# A minibinder against an actinomycete Knr4/Smi1-like protein

The binder covers a mixed surface on its target, a Knr4/Smi1-like domain-containing protein from Actinomycetes: a helix with exposed aromatic rings, neighboring strands with polar and aliphatic side chains, and a loop bearing two arginines. The 67-residue binder meets this surface mainly through two helices. All structures and outcomes here are model predictions rather than experimental findings.

Target sequence: MRAPLTLPEAEKLQTLLRDRVEPGLTEAEFNRVEEHFGLTFADDHRVFLSAGLPVGRRWPDWRDGAEQTLLDQLAWPVEGLLFDVEKNGLWLGEWGERPRELSDAVAVAQQHLAGVPTLIPVFGHRYLPGIAGSWGLPVLSVVQSDIIVYGETLADYIQREFANGPERYEAAEVPFWGQFL

Starting binder sequence: RFFVYIKRSTDDGKRKLHATIRDDDDDDRADRDERHEFYDRIRDIFRDFYGDGFRRRFFDFIDELRQ

Computed backbone of the complex, before any changes:
């Protein structure tokens, strides 16, 4: 049984990072990001980013990053699934009958995908679900429908990626996205 | 395990990356982790080469590698 991530724990995780770390996001900065992009950071993600803001080529720069770069990072998981709908025949049973015309199939998939839980970039193509009030959800590595667990929680992921932390294989279910695991 | 060889070229005045892949088995769990590590490196290369519009080129590239 896991406890929620604490600020001292998040501060320790930030010391593991190899890139430069700026002061964490302020409450005003969190509000601006969440309002601007229409997203909600999971509670542990918010605690992590309040302890420090890593800066580097694979880190999303929530403070000073170019808007289009962040939009592209946010779009990556859904755009990857849409690519597989178009090119590789991906179709979920919950979407009903696949339209015969390709452009119609993509449009139907887009409508369904607009309502799925948002994945928020952590580092490169690692994503944490952004579900209001959530914590302890797994970090997923996402490339099209090729999705795998990279950490049972955000803290586990940071230790795996940036230290020699143990790999763990038991992860909480993630609505919608978990079906690809 | 797979290996990717990437070459730079110019097509119709536009910069382009070309690749050759060798991969016999991508269903092994260790190979899945290694594949996602390769995705990191390839994504960095495509972002550096194509700039902010790299995403669709990356997806096309991965699709071509899997053919």
């Amino acid at each position: 049984m896991r406890a929620p991530l604490t600020l001292p724990e998040a501060e320790k995780l930030q010391t593991l990072l190899r890139d430069r770390v700026e002061p964490g996001l302020t409450e005003a900065e969190f509000n601006r990001v969440e309002e601007h992009f229409g997203l909600t950071f999971a509670d542990d993600h918010r605690v992590f980013l309040s302890a420090g803001l890593p800066v580097g080529r694979r880190w999303p720069d929530w403070r000073d990053g170019a808007e289009q770069t962040l939009l592209d990072q946010l779009a990556w998981p859904v755009e990857g699934l849409l690519f597989d709908v178009e090119k590789n025949g991906l179709w979920l049973g919950e979407w009903g009958e696949r339209p015969r015309e390709l452009s119609d199939a993509v449009a139907v998939a887009q409508q369904h995908l607009a309502g799925v839980p948002t994945l928020i970039p952590v580092f490169g193509h690692r994503y944490l679900p952004g579900i209001a009030g959530s914590w302890g959800l797994p970090v997923l590595s996402v490339v099209q429908s090729d999705i795998i667990v990279y950490g049972e929680t955000l803290a586990d992921y940071i230790q795996r990626e940036f230290a020699n932390g143990p790999e763990r294989y038991e992860a909480a279910e993630v609505p919608f996205w978990g079906q690809f695991l | 395990r797979f290996f990717v060889y990437i070459k730079r070229s110019t097509d119709d005045g536009k910069r382009k990356l070309h690749a050759t892949i060798r991969d016999d088995d991508d269903d092994d769990r260790a190979d899945r982790d290694e594949r996602h590590e390769f995705y990191d490196r390839i994504r960095d290369i495509f972002r550096d080469f194509y700039g902010d519009g790299f995403r669709r080129r990356f997806f096309d590239f991965i699709d071509e590698l899997r053919q």

## Trial 1: p.Arg47Tyr and p.Phe58Asp

In the starting binder, Arg47 of helix 1 hydrogen-bonds to the backbone of target Arg57, while Phe58 of helix 2 rests against target Trp76 and Val143. The variant is predicted to bind far worse and is dropped. It cannot be placed reliably on the target. A charge against that hydrophobic patch is a likely cause, though the two changes are not separated.

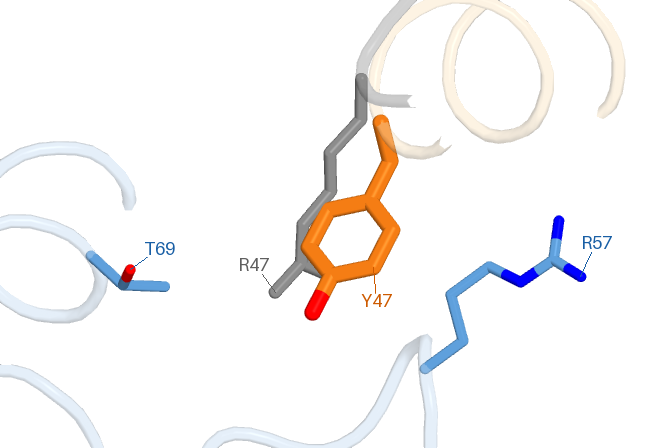
The site of p.Arg47Tyr, with the old side chain in gray, the new one in orange, and target Arg57 and Thr69 in blue. Dashes in these pictures mark polar contacts in a single prediction; a bond that most other predictions lack is treated as absent in the text.

## Trial 2: p.Arg43Leu

Binder Arg43, in helix 1, lies against target Trp76. With leucine the modelled interface improves, making this the best design so far. Leu43 touches target Trp76 and His125, and the binder shifts, letting its Arg32 hydrogen-bond to the backbone of target Ile147. These rings probably favor a nonpolar neighbor.

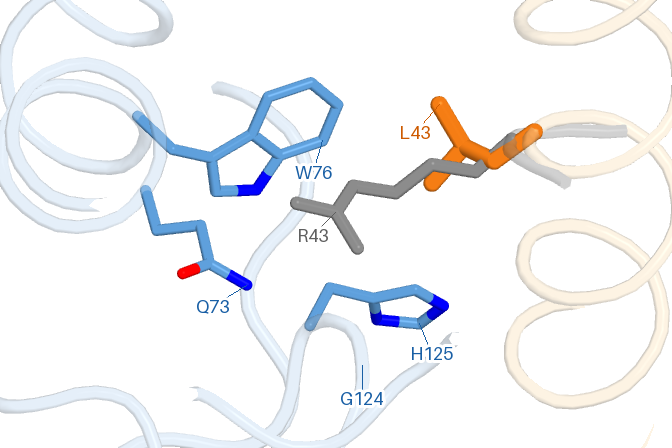
Binder p.Arg43Leu with target Gln73, Trp76, Gly124 and His125.

## Trial 3: p.Asp33Glu and p.Leu43Val

In helix 1, Asp33 has a salt bridge to target Arg160 and a backbone hydrogen bond with target Tyr150; Leu43 contacts target Trp76 and His125. Predicted binding is about the same, and neither change is kept. Glu33 adds a hydrogen bond to target Tyr169, while the shorter Val43 loses the tryptophan, so a gain may offset a loss.

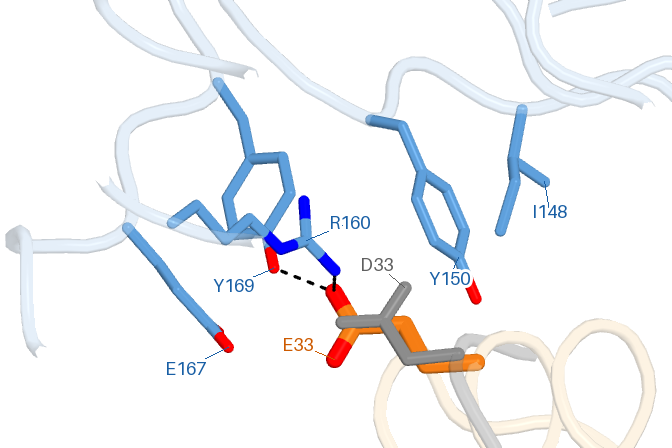
Binder p.Asp33Glu with target Ile148, Tyr150, Arg160, Glu167 and Tyr169.

## Trial 4: p.Ala30Pro and p.Arg32Lys

Binder Ala30, in a loop, makes no lasting target contact. Arg32 of helix 1 pairs with the target's Asp146, bonds to its Ile147 backbone and touches its Ile148. The variant performs comparably in silico and is set aside. Lys32 retains only the isoleucine contact, suggesting that the arginine's polar bonds are dispensable.

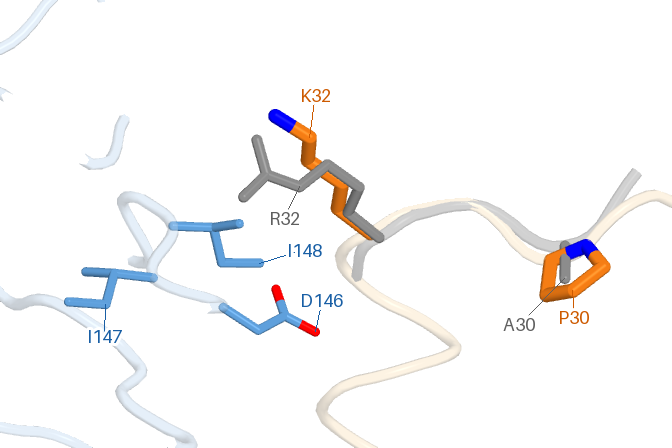
Binder p.Arg32Lys and p.Ala30Pro with target Asp146, Ile147 and Ile148.

## Trial 5: p.Asp33Glu and p.Arg41Lys

On helix 1, Asp33 pairs with target Arg160, and Arg41 grazes target Arg58. The modelled interface holds steady, and the changes are not adopted. Glu33 keeps the salt bridge and adds packing against target Tyr150 and Arg160, perhaps balanced by hydrogen bonds lost from helix 2.

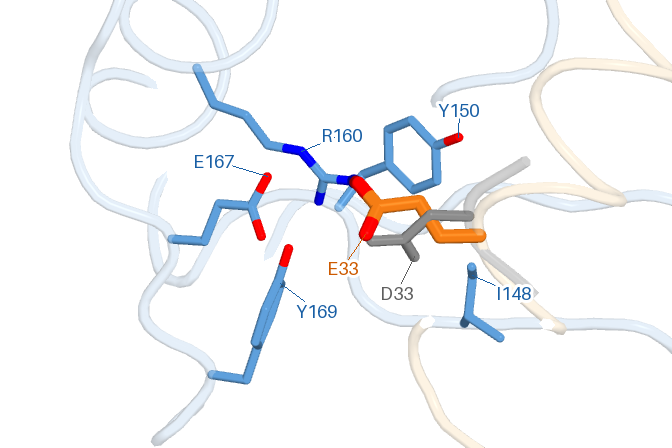
Target Ile148, Tyr150, Arg160, Glu167 and Tyr169 around binder p.Asp33Glu.

## Trial 6: p.Leu43Phe, p.Arg47Leu and p.Asp60Glu

Binder Leu43 touches target Trp76 and His125, and binder Arg47 now sits near the like charge of target Arg57. Asp60 of helix 2 brushes target Phe83. The combination is predicted to bind better, and all three changes carry forward.

Phe43 keeps both ring contacts and adds target Gly124, Leu47 lies along target Arg57, and Glu60 settles against target Phe83. Broader packing and relief of repulsion could both contribute, but no single change can be credited.

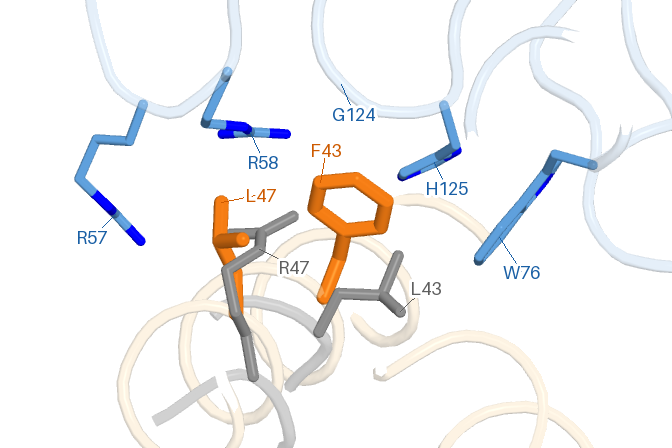
Binder p.Leu43Phe and p.Arg47Leu with target Arg57, Arg58, Trp76, Gly124 and His125.

## Trial 7: p.Phe54Leu

Phe54, in binder helix 2, presses against target Trp76. Leucine is predicted to destabilize the complex greatly, so phenylalanine stays. Leu54 scarcely reaches the tryptophan, and binder Phe59 loses its backbone hydrogen bond with target Gln144. Hydrophobicity alone seems insufficient without the ring's reach and flat face.

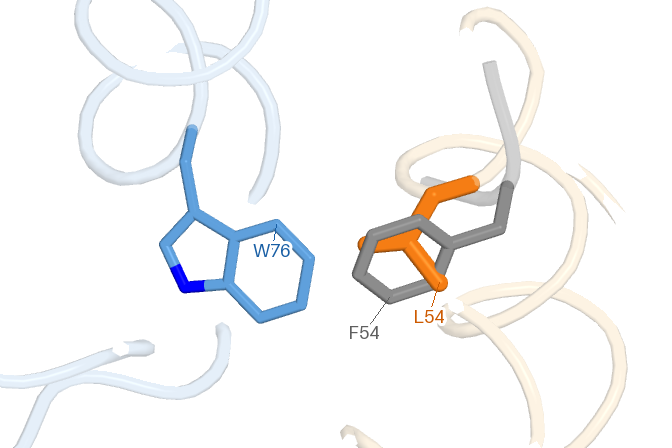
Binder p.Phe54Leu beside target Trp76.

## Trial 8: p.Glu37Asp and p.Arg66Asp

Glu37 of helix 1 skims target Tyr150, and Arg66 of helix 2 hydrogen-bonds to target Gln144. This pair underperforms in silico and is discarded. Asp37 gains a hydrogen bond to the tyrosine, but Asp66 has no stable partner. Losing arginine's length and positive charge near acidic target residues may be the cost.

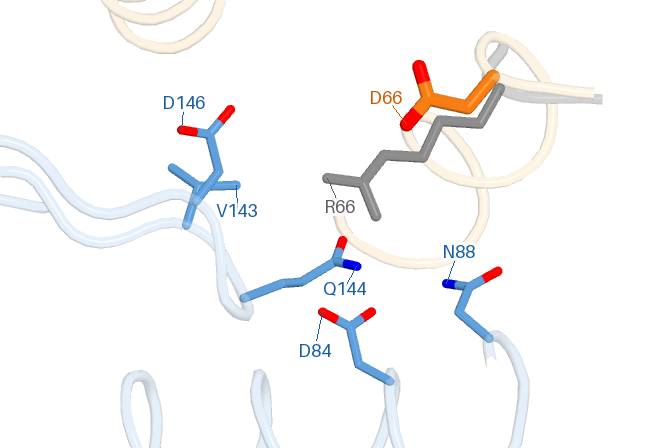
Binder p.Arg66Asp with target Asp84, Asn88, Val143, Gln144 and Asp146.

## Trial 9: p.Arg32Asn, p.Phe43Leu and p.Phe58Glu

Binder Arg32 contacts target Ile147 and Ile148. Binder Phe43 and Phe58 both flank target Trp76, the latter also touching target Val143. The modelled interface deteriorates sharply, and the variant is dropped. No dependable binding arrangement emerges. Since Leu43 was tolerated earlier, a carboxylate at the hydrophobic position 58 is a stronger suspect, though unproven.

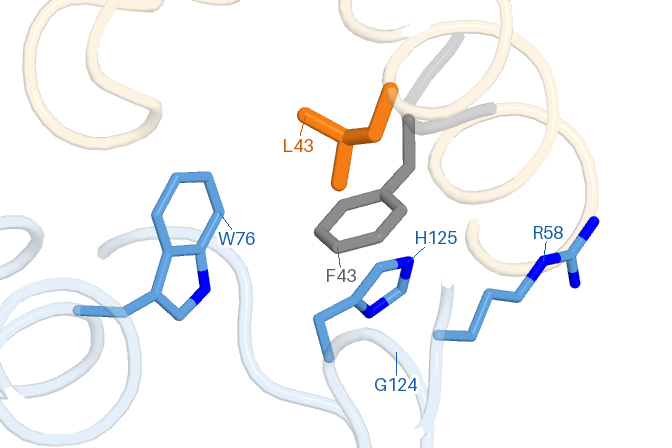
Binder p.Phe43Leu with target Arg58, Trp76, Gly124 and His125.

## Trial 10: p.Arg32Asn, p.Asp52Glu and p.Phe58Arg

Asp52, in the loop between the binder's helices, hydrogen-bonds to target Thr69; binder Arg32 and Phe58 have the contacts just described. The changes are expected to hurt severely, and none is kept. Again the binder's placement is uncertain. Position 58 may reject either charge, although the accompanying changes cloud that inference.

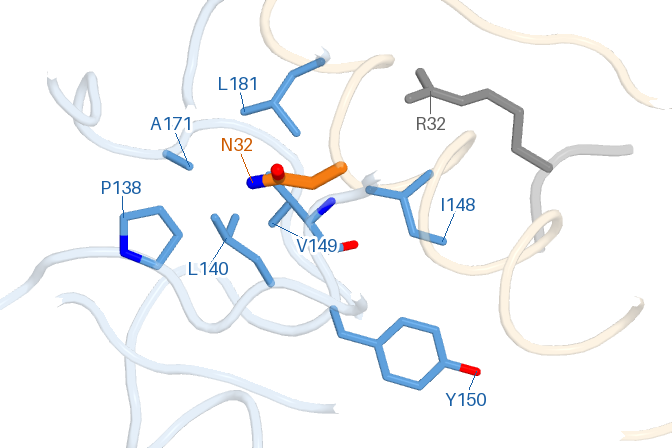
Binder p.Arg32Asn, overlaid on the earlier design's pose, with target Pro138, Leu140, Ile148, Val149, Tyr150, Ala171 and Leu181.

## Trial 11: p.Asp48Glu

Asp48 of helix 1 forms a salt bridge with target Arg57. Lengthening it is expected to make little difference, and aspartate remains. Glu48 makes only glancing contact with the arginine, suggesting that this bridge contributes little or that packing gained elsewhere compensates.

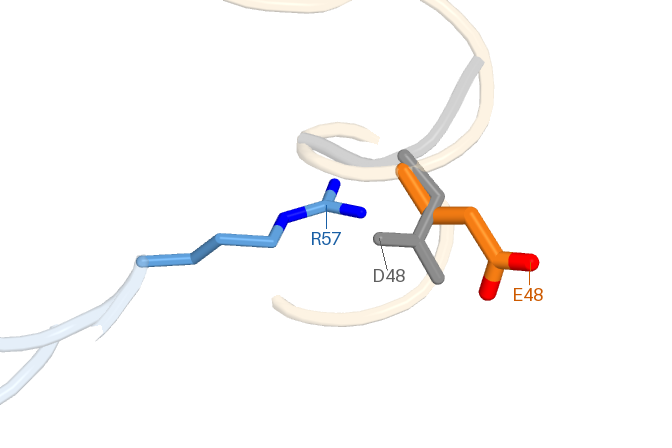
Binder p.Asp48Glu beside target Arg57.

## Trial 12: p.Phe43Asp

Binder Phe43 covers target Trp76, Gly124 and His125. The aspartate variant is predicted to bind much worse and is rejected. Asp43 hydrogen-bonds to the histidine but loses the other two partners. Valine also lost the tryptophan in trial 3 with little net effect, so the added penalty may come from stripping water from a charge.

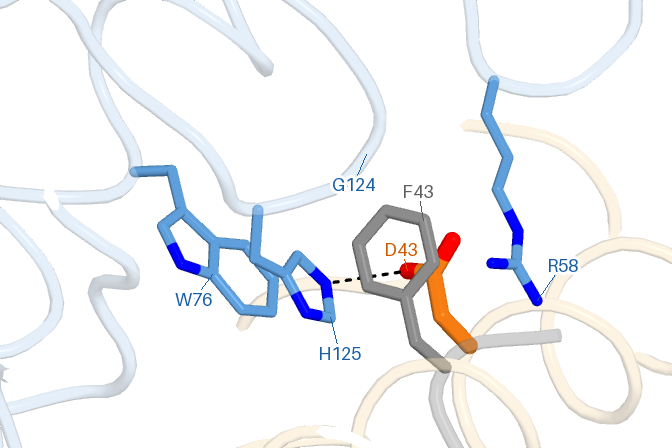
Binder p.Phe43Asp with target Arg58, Trp76, Gly124 and His125.

## Trial 13: p.Asp44Leu

Asp44 of helix 1 makes salt bridges to target Arg57 and Arg58. The predicted stability of the complex hardly moves, and leucine is not retained. Leu44 still leans on target Arg58, and binder Asp40 and Phe43 gain packing, which may make up for the missing bridges.

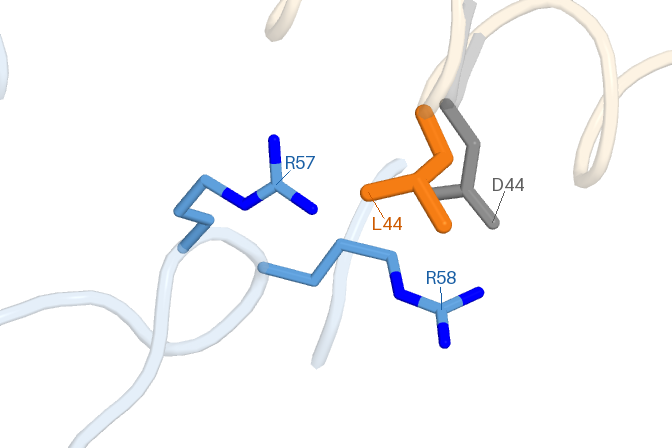
Binder p.Asp44Leu with target Arg57 and Arg58.

## Trial 14: p.Asp33Glu, p.Tyr39Leu and p.Asp40Ala

Along helix 1, Asp33 pairs with target Arg160, and Tyr39 touches target Val143 and hydrogen-bonds to target Asp146. Binder Asp40 bridges the target's Arg58 and Arg126 and bonds to its His125. The variant underperforms by a wide margin in silico and is dropped.

Leu39 keeps only the valine contact, and Ala40 only a backbone bond with the histidine. Because Glu33 appeared harmless earlier, the polar contacts lost at 39, 40 or both probably explain the decline.

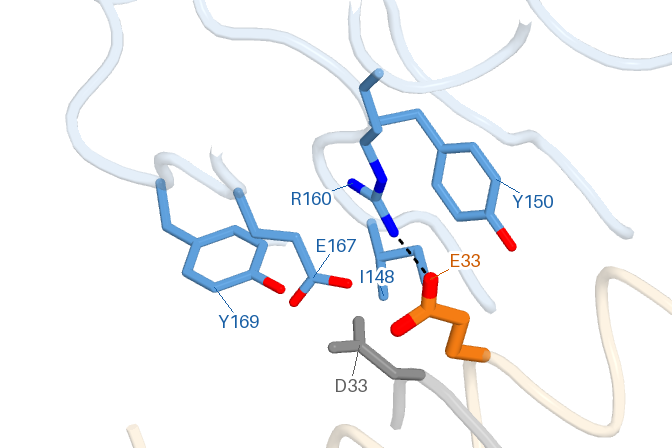
Binder p.Asp33Glu near target Ile148, Tyr150, Arg160, Glu167 and Tyr169.

## Trial 15: p.Arg32Lys and p.Asp63Ser

Binder Arg32 contacts target Ile147 and Ile148. Asp63 of helix 2 touches target Phe83 and hydrogen-bonds to target Asn88. Together the changes are predicted to stabilize the complex, and both join the best design so far. Ser63 keeps the same partners, while Lys32 holds only target Ile148. The contacts do not explain the gain.

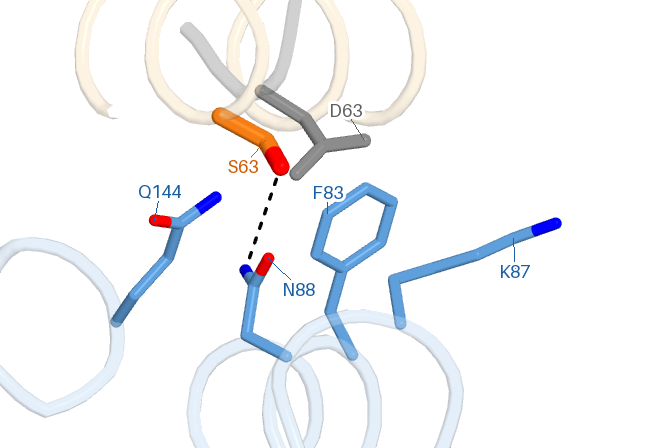
Binder p.Asp63Ser with target Phe83, Lys87, Asn88 and Gln144.

## Trial 16: p.His36Thr

His36 of helix 1 hydrogen-bonds to target Ser141 and Asp146 and nestles against target Ile148. With threonine the modelled interface deteriorates drastically, so histidine stays. Thr36 touches only target Tyr150 and is probably too short to reach the histidine's polar partners.

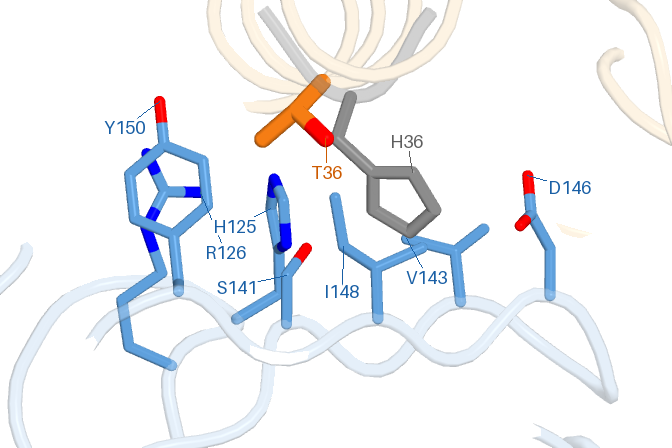
Binder p.His36Thr with target His125, Arg126, Ser141, Val143, Asp146, Ile148 and Tyr150.

## Trial 17: p.Glu37Lys, p.Phe59Tyr and p.Arg66Lys

Binder Glu37 lies near the like charge of target Glu167. In helix 2, Phe59 fits among target Trp76, Glu79, Gly80, Phe83 and Gln144, while Arg66 bonds to target Asp84 and Gln144. This set is expected to hurt and is not kept.

Tyr59 preserves the packing but trades a backbone hydrogen bond with target Gln144 for a bond to the backbone of target Trp76. Both lysines make only marginal contact. Losing the arginine's bonds is a plausible cause, consistent with trial 8, though neither trial isolates it.

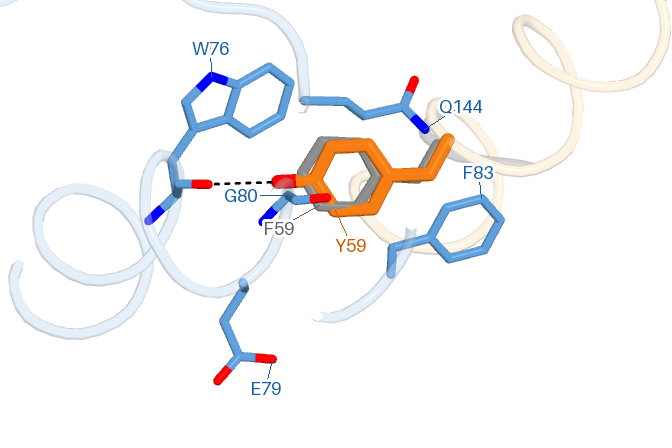
Binder p.Phe59Tyr with target Trp76, Glu79, Gly80, Phe83 and Gln144.

## Trial 18: p.Val4Leu, p.Asp31Thr and p.Asp33Glu

Binder Val4, in a strand, and Asp31, in a loop, lack persistent target contacts. Binder Asp33 bonds to target Arg160 and Tyr169. Predicted binding is essentially unchanged, and the variant is set aside. Leu4 and Thr31 gain no partners and Glu33 keeps both bonds, which likely accounts for the tie.

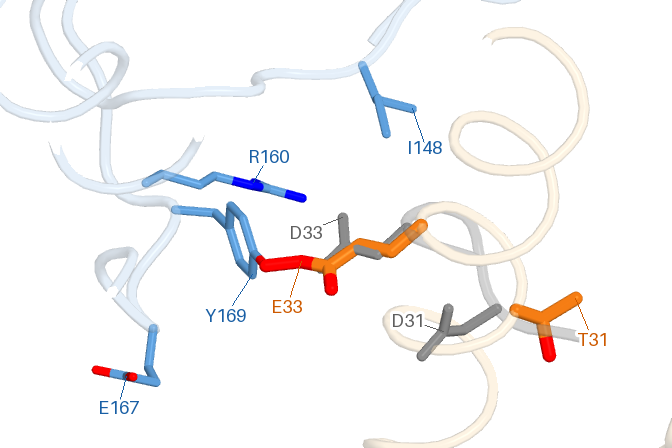
Binder p.Asp33Glu and p.Asp31Thr with target Ile148, Arg160, Glu167 and Tyr169.

## The design with p.Arg32Lys, p.Arg43Phe, p.Arg47Leu, p.Asp60Glu and p.Asp63Ser

The overall best is the design from trial 15. It is predicted to bind far better than the starting binder, and its interface is modelled with confidence.

Final binder sequence: RFFVYIKRSTDDGKRKLHATIRDDDDDDRADKDERHEFYDRIFDIFLDFYGDGFRRRFFEFISELRQ

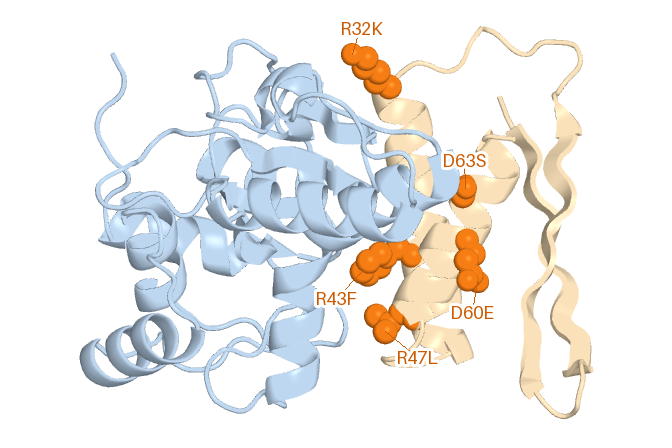
The whole final complex, with the target in pale blue, the binder in pale orange and side chains that differ from the start as orange spheres.

## What this target wants from a binder

The predictions favor an aromatic cluster around target Trp76, supplied by binder Phe43, Phe54, Phe58 and Phe59. Position 43 accepts several nonpolar side chains, whereas position 54 appears to need more than leucine offers.

Toward the target's strands, they favor precisely placed polar groups. The clearest is binder His36, bonding to target Ser141 and Asp146. Combined changes also support binder Tyr39 at target Asp146, binder Asp40 between target Arg58 and Arg126, and binder Arg66 reaching target Asp84 and Gln144. Leucine at binder position 47 seems to suit target Arg57, position 33 takes either acid, and the salt bridges from 44 and 48 appear individually replaceable.

The predictions argue against charged side chains at binder positions 43 and, less directly, 58, against shrinking His36 or Phe54, and against removing the polar groups of Tyr39 and Asp40 together.